User: One arginine stands out at the binding site on KhpA, an RNA-binding protein from Bacillota: it sits at the edge of a greasy groove, and a designed 81-residue minibinder is modelled with several acids around it. Here are the two chains, each numbered from its own first residue.
Target sequence: MQVELLKVIVRAIVSNPEAVKVTEERRQAQTILVLEVAPEDVGRVIGRQGRIIKAIRKVLRTAGGPRARYVTIDVVSR
Starting binder sequence: MSRAIRRFLRAMKRSDSPIFRRAARELERLLRRGDVDEAAEELYDELLEEDADADEAELAFIGFIAYIFLRFLRRRRRRRR

Co-folded model of the target and the binder:
Amino acid sequence: MQVELLKVIVRAIVSNPEAVKVTEERRQAQTILVLEVAPEDVGRVIGRQGRIIKAIRKVLRTAGGPRARYVTIDVVSR
Amino acid sequence: MSRAIRRFLRAMKRSDSPIFRRAARELERLLRRGDVDEAAEELYDELLEEDADADEAELAFIGFIAYIFLRFLRRRRRRRR
Repeated sequence: MQVELLKVIVRAIVSNPEAVKVTEERRQAQTILVLEVAPEDVGRVIGRQGRIIKAIRKVLRTAGGPRARYVTIDVVSR
Repeated sequence: MSRAIRRFLRAMKRSDSPIFRRAARELERLLRRGDVDEAAEELYDELLEEDADADEAELAFIGFIAYIFLRFLRRRRRRRR
């Protein structure tokens, strides 16, 4: 659910949706979503002062319910 | 009714992006029909609380992201049936 939702959101806002990849890593009580975007899209996903990536994280937390508070998004580019 | 949704709607309607303006029209239609999920309303409330000082373009962008979540929820409900 959270992986699919993150893909849908990010593909809707980036210039190169074909470069978007999301990988999930689970560590005990924490889930890390590794978000890969094209280099030119990193700033758009993060946003000024991190407002956009923060909003995305809040959306994912809401989608996962009360116990999804341990989700982290790691933005990477090639 | 959530005041936050109306604030984001205003920003989205005033956006330079045709995509955000189109999303605003759909979100407004859903509001008139009473078709906005409780989870989406709560999300909009939380987003506004955290970003009350954001400028108009940022609010439009954030509102659009939350709108995608709302569509995602509706698609899953239709599949369930």
That arginine is the target's Arg51. What holds the two chains together?

Expert: The structures here, and the effect of every edit on binding, are computed predictions, not laboratory measurements. In the starting model, the binder's Asp51, Asp53 and Glu58 all form salt bridges with the target's Arg51, while its Glu50 pairs with the target's Lys58. Beside them, the binder's helix 4 lays a row of hydrophobic side chains, from Phe61 to Phe72, along the target's Leu5, Val8, Ile9, Ala12 and Ile13.

User: The first design carries two edits in the binder's helix 4, Glu58→Asp and Phe61→Leu. What is at stake?

Expert: Glu58 bridges the target's Arg48 and Arg51, and Phe61 covers Ile13, Arg44 and Ile52. The pair is favored by the calculation, so both edits join the parent sequence. Asp58 and Leu61 keep all of those contacts, and the neighboring Ile62 gains Ile52. Perhaps the smaller side chains keep the same charge and greasiness with less bulk, though the two effects can't be separated.

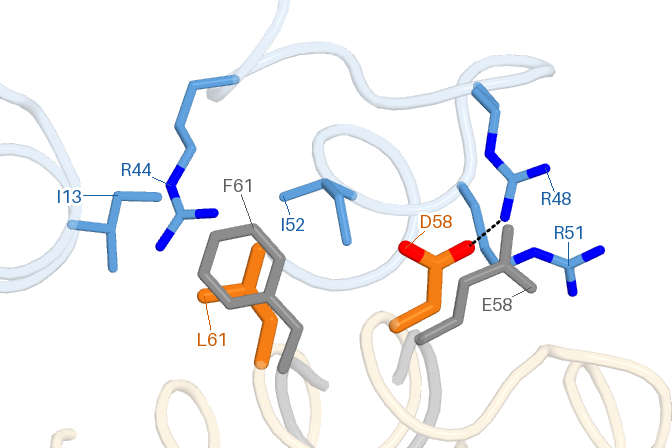
Close-up of Glu58→Asp and Phe61→Leu beside the target's Ile13, Arg44, Arg48, Arg51 and Ile52, with the old side chains gray, the new ones orange and the target's residues blue. Only one of the repeated predictions is pictured each time, with dashes for its possible hydrogen bonds; the text follows the consensus of the predictions, so the two can differ.

User: Next come Leu43→Val in helix 3 and Arg79→Ala near the end of helix 4. What were those residues doing?

Expert: Leu43 rests on the target's Lys58 and Val59, while Arg79 has no lasting contact with the target. The calculation favors this design too, and both edits are carried forward. Val43 now sits against Val59 and Thr62, and Ala79 still touches nothing. A shorter side chain may suit position 43 better, but the change at 79 came along with it.

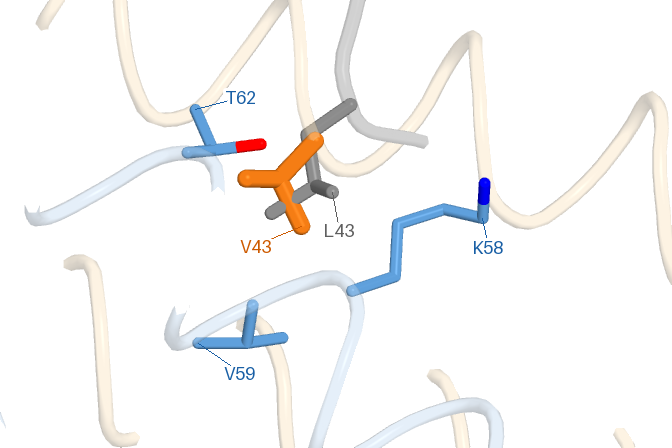
Close-up of Leu43→Val beside the target's Lys58, Val59 and Thr62.

User: What about Glu50→Gln, in the binder's helix 3?

Expert: In the parent sequence, Glu50 lies against the target's Lys58, an acid beside a base. The edit is neither favored nor disfavored by the calculation, so Glu50 stays. Gln50 turns to the target's Lys54 instead, and nearby Asp58 and Ile62 let go of Arg51. Losing a negative charge next to a lysine would be expected to cost something; these contacts don't explain why the result holds level.

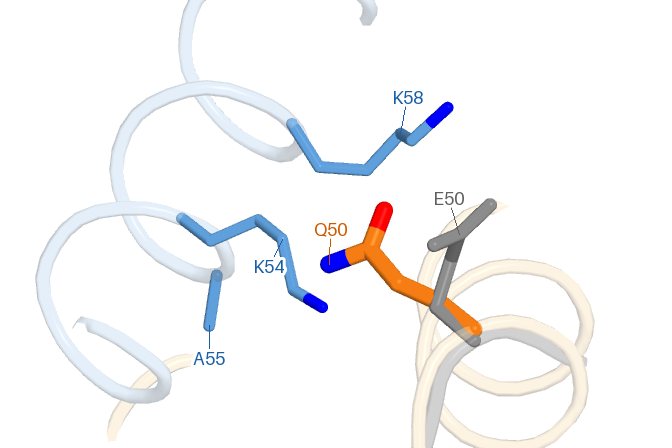
Close-up of Glu50→Gln beside the target's Lys54, Ala55 and Lys58.

User: Now a pair across two helices: Glu46→Asn in helix 3 and Phe64→Val in helix 4.

Expert: Glu46 lies along the target's Lys58, and Phe64 rests on Ala12 and Ile13. This design is strongly disfavored by the calculation, and the parent sequence is unchanged. Neither new residue keeps a lasting contact with the target, and Val43, Asp58 and Ile62 each lose one as well. Valine is probably too small to replace the phenylalanine ring, and asparagine has no charge to offer the lysine. How the damage divides between them is unknown.

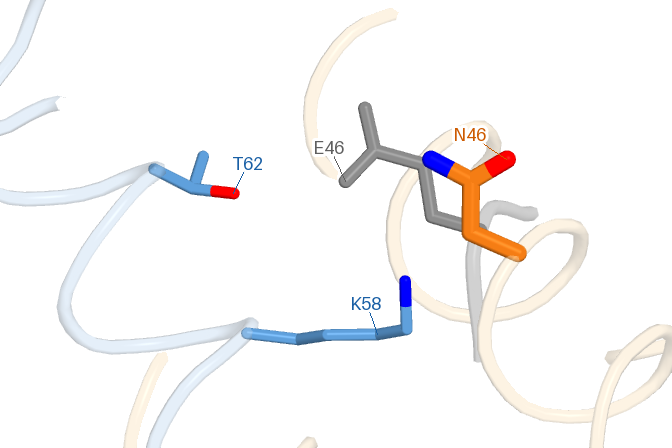
Close-up of Glu46→Asn beside the target's Lys58 and Thr62.

User: Suppose position 43 goes back, Val43→Leu, together with Ala57→Leu at the start of helix 4?

Expert: Val43 touches the target's Val59 and Thr62; Ala57 touches nothing on the target. The calculation disfavors the pair, and neither edit is kept. Leu43 returns to Lys58 and Val59, giving up Thr62, while Leu57 also makes no contact. That fits the idea that valine's smaller size suits position 43, although the added bulk at 57 could be to blame.

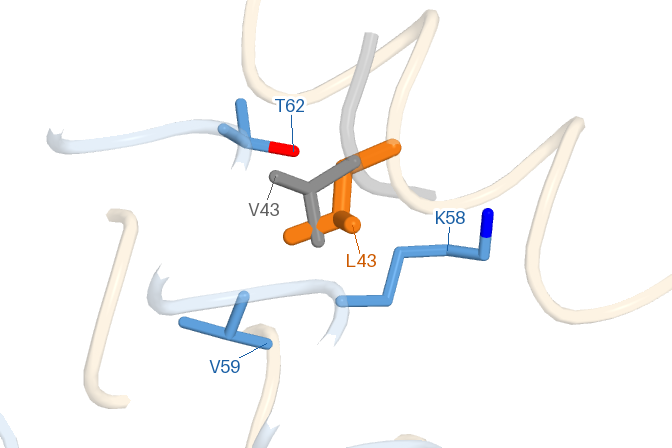
Close-up of Val43→Leu beside the target's Lys58, Val59 and Thr62.

User: Further along helix 4, how do Ile68→Phe and Phe72→Tyr look?

Expert: Both sit in the greasy row: Ile68 on the target's Val8, Ile9 and Ala12, Phe72 on Met1, Glu4 and Leu5. Together they are disfavored by the calculation, so the parent sequence keeps Ile68 and Phe72. Phe68 holds the same three neighbors, but Tyr72 keeps only Leu5 and adds Ala63. Contacts farther off, at Val43, Glu50 and Asp58, weaken too. The extra bulk at 68 or the polar hydroxyl at 72 may fit poorly in a hydrophobic strip; this pair can't say which.

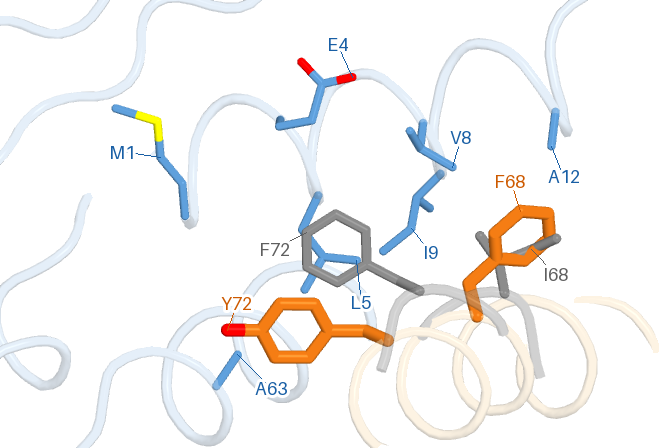
Close-up of Ile68→Phe and Phe72→Tyr beside the target's Met1, Glu4, Leu5, Val8, Ile9, Ala12 and Ala63.

User: And if position 68 gets smaller, Ile68→Val, with Val43→Leu alongside?

Expert: The starting contacts are the ones already described: Ile68 on Val8, Ile9 and Ala12, and Val43 on Val59 and Thr62. This design is disfavored as well, and the parent sequence stands. Val68 loses Ala12, and Leu43 trades Thr62 for Lys58. The binder's Arg76 picks up a salt bridge with the target's Glu4, yet that doesn't make up the difference. Valine likely covers less of the groove than isoleucine, but leucine at 43 may share the cost.

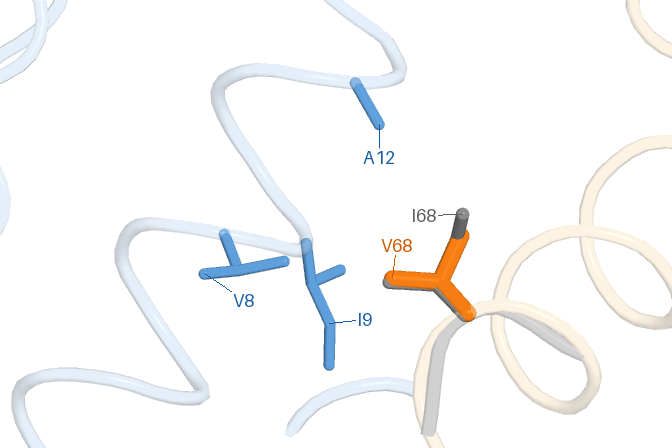
Close-up of Ile68→Val beside the target's Val8, Ile9 and Ala12.

User: Back to the arginine. What does Asp51→Asn do, in the loop before helix 4?

Expert: The binder's Asp51 forms a salt bridge with the target's Arg51 and lies against it. Taken alone, this edit is favored by the calculation, and Asn51 enters the parent sequence. Asn51 stays against the arginine and swaps the salt bridge for a hydrogen bond, while Glu50 loses some contact with Lys58. The contacts alone wouldn't predict a gain. One possible reason is that several acids crowd this loop, and removing one charge eases their mutual repulsion.

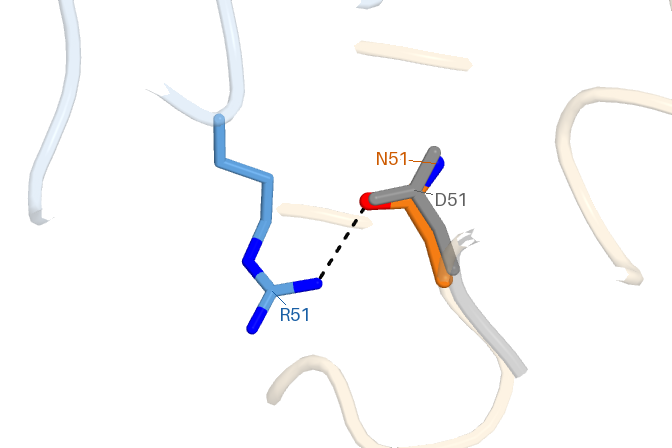
Close-up of Asp51→Asn beside the target's Arg51.

User: Then there are Leu70→Tyr in helix 4 and Arg81→Gln at the binder's very end.

Expert: Neither Leu70 nor Arg81 has a lasting contact with the target. The pair is nonetheless disfavored by the calculation, and neither edit is adopted. The new residues don't reach the target either, but Ile65 loses Ile13 and Ile68 loses Ala12. Tyrosine is larger and more polar than leucine, so it may disturb the helix indirectly; the contacts give only that faint hint.

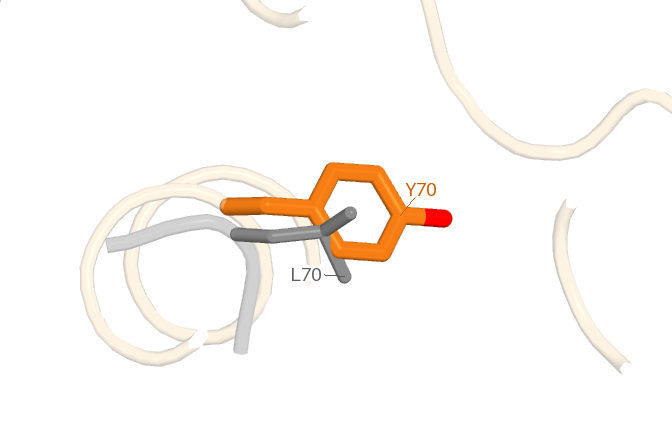
Close-up of Leu70→Tyr, where no target residue is close enough to be drawn.

User: Ala54→Lys puts a long, charged side chain into the loop next to the arginine. What happens?

Expert: Ala54 is small and rests against the target's Arg51. The edit is strongly disfavored by the calculation, and alanine stays. The binder's Lys54 ends up near the target's Lys58, Glu50 loses its salt bridge with that same lysine, and Asn51 lets go of Arg51. Positive charge facing positive charge is the likely trouble, and here no second edit clouds the reading.

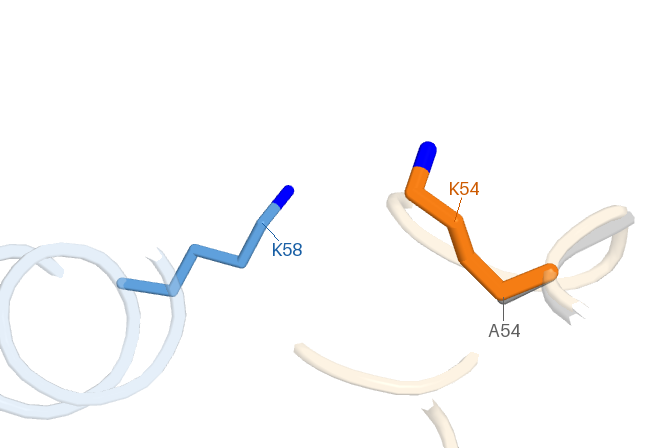
Close-up of Ala54→Lys beside the target's Lys58, with the old binder laid onto the new pose.

User: Ile68→Phe again, this time with Phe72→Leu?

Expert: Ile68 still covers Val8, Ile9 and Ala12, and Phe72 now touches Glu4 and Leu5. The calculation disfavors this design, and the parent sequence is kept. Phe68 again holds all three of its neighbors, while Leu72 leaves Glu4 and Leu5 for Met1. Arg76 gains a hydrogen bond to the backbone of the target's Ala63, but Ile65 loses Ile13 and Phe69 loses Leu5. Leucine may be too small to do the ring's work at 72, though Phe68 is common to both disfavored pairs and could matter as much.

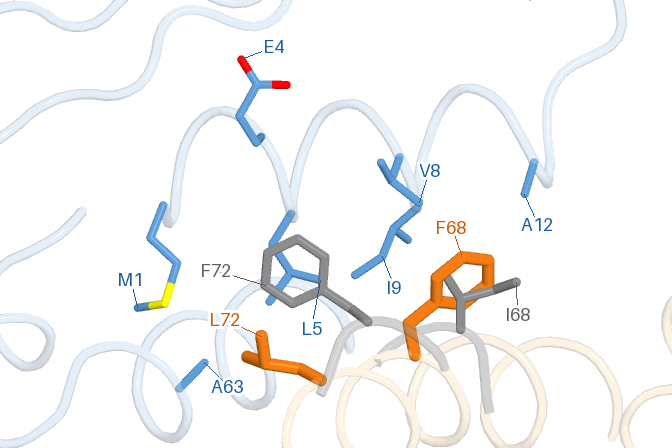
Close-up of Ile68→Phe and Phe72→Leu beside the target's Met1, Glu4, Leu5, Val8, Ile9, Ala12 and Ala63.

User: What if the leucine at 61 becomes an acid, Leu61→Glu?

Expert: Leu61 covers the target's Ile13, Arg44 and Ile52. The calculation sees essentially no difference, so Leu61 remains. Glu61 forms a salt bridge with Arg44 and keeps Ile52 but gives up Ile13. Ile65 gains Ile52, while Asn51 and Ile62 lose contacts around Arg51 and Ile52. A new charge pair probably offsets the lost greasy contact.

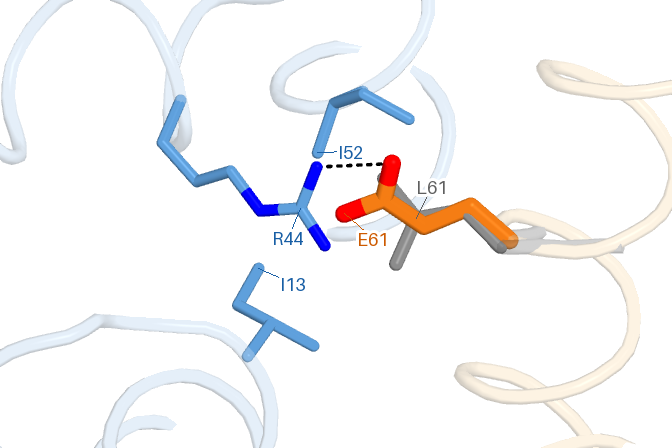
Close-up of Leu61→Glu beside the target's Ile13, Arg44 and Ile52.

User: Arg33→Glu in helix 2 and Ala39→Arg in helix 3 are tried together. Do they reach the target?

Expert: Arg33 doesn't, and Ala39 only grazes Thr62. The result is level with the parent sequence, which is left as it was. Glu33 remains out of reach, and Arg39 lightly brushes Thr62 and Ala63. Such faint contact probably has little to give, whatever the charge.

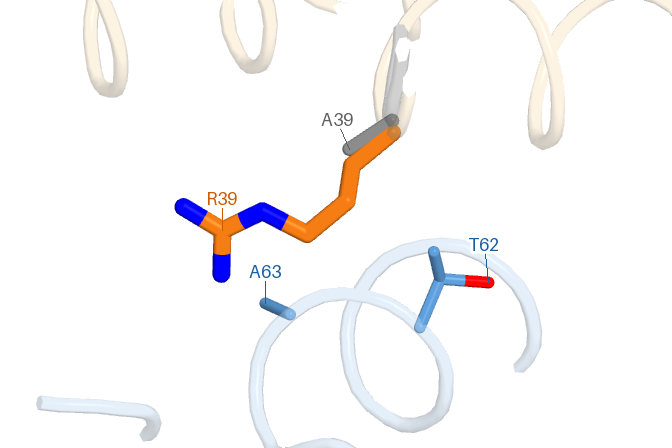
Close-up of Ala39→Arg beside the target's Thr62 and Ala63.

User: Arg76→Leu, near the end of helix 4?

Expert: Arg76 lies against the target's Met1. The edit leaves the calculated binding about where it was, and Arg76 stays. Leu76 loses the methionine altogether, which suggests that this contact contributes little.

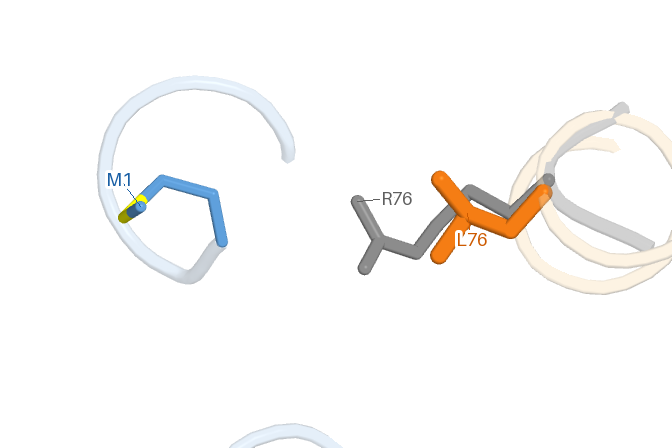
Close-up of Arg76→Leu beside the target's Met1.

User: And Ala39→Arg by itself?

Expert: The alanine's only neighbor is Thr62, and that touch is faint. Again the calculation shows no real preference, so Ala39 is retained. Arg39 skims Met1, Thr62 and Ala63 without settling on any of them. Its length and charge seem to find no firm partner here.

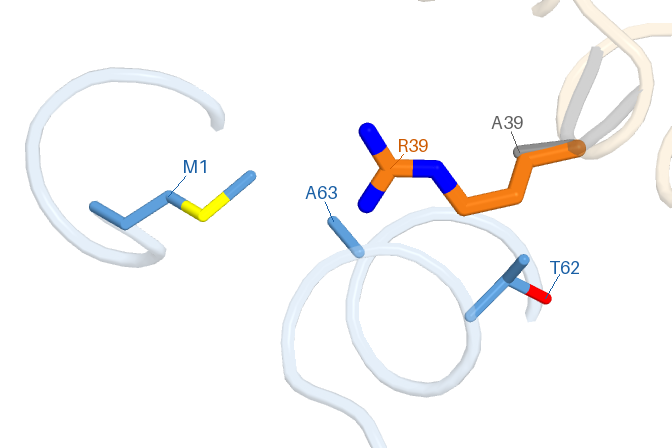
Close-up of Ala39→Arg beside the target's Met1, Thr62 and Ala63.

User: What about Leu30→Ala, in helix 2?

Expert: Leu30 makes no lasting contact with the target. The edit is about neutral in the calculation, and leucine stays in the parent sequence. Ala30 touches nothing on the target either, so there is probably little at the interface for the smaller side chain to change.

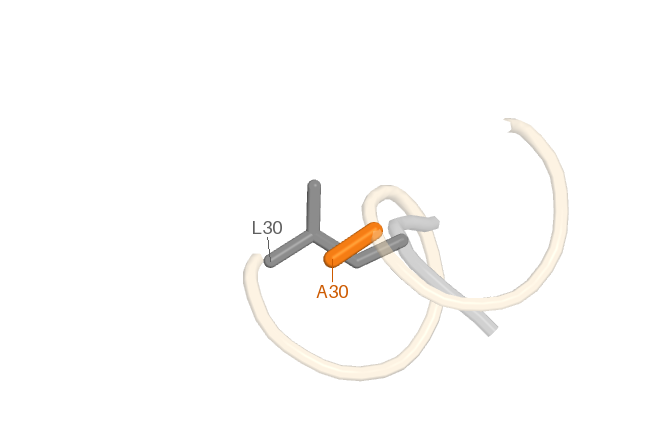
Close-up of Leu30→Ala, where no target residue is close enough to be drawn.

User: Which sequence comes out best, and how does it differ from the start?

Expert: The best is the parent sequence as it stood after Asp51→Asn. It differs from the start by Leu43→Val, Asp51→Asn, Glu58→Asp, Phe61→Leu and Arg79→Ala, and the calculation favors it strongly over that start, with a confidently predicted interface.
Best binder sequence: MSRAIRRFLRAMKRSDSPIFRRAARELERLLRRGDVDEAAEEVYDELLEENADADEADLALIGFIAYIFLRFLRRRRRARR

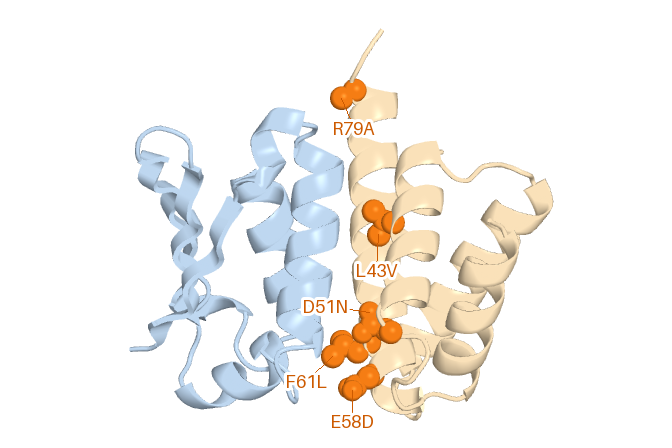
The whole final complex, with the target pale blue, the binder pale orange and the side chains that differ from the start shown as orange spheres.

User: So what does this target want from a binder?

Expert: The predictions favor a hydrophobic helix lying in the groove, with polar and acidic groups at its basic edge. In helix 4, Ile62, Phe64, Ile65, Ile68, Phe69 and Phe72 carry the greasy contact. Phenylalanine at 64 and 72 and isoleucine at 68 look worth keeping, though every change there was tested in a pair. Position 61 is more flexible: leucine and glutamate come out about equal.

For the target's Lys58, acids at 46 and 50 are the natural match, although glutamine at 50 costs nothing clear and the one change at 46 came with another edit. Around the target's Arg51, Asp53 and Asp58 supply charge, and asparagine at 51 is favored over aspartate. At 54 the small alanine fits, and a lysine is to be avoided. At 43, valine does better than leucine in each design that compares them, always with a second edit present.

Positions 30, 39 and 76 tolerate the changes tried, so they seem to offer little to gain. Contact isn't the whole story, though: the pair at 70 and 81 is disfavored without touching the target, so residues outside the interface deserve care too.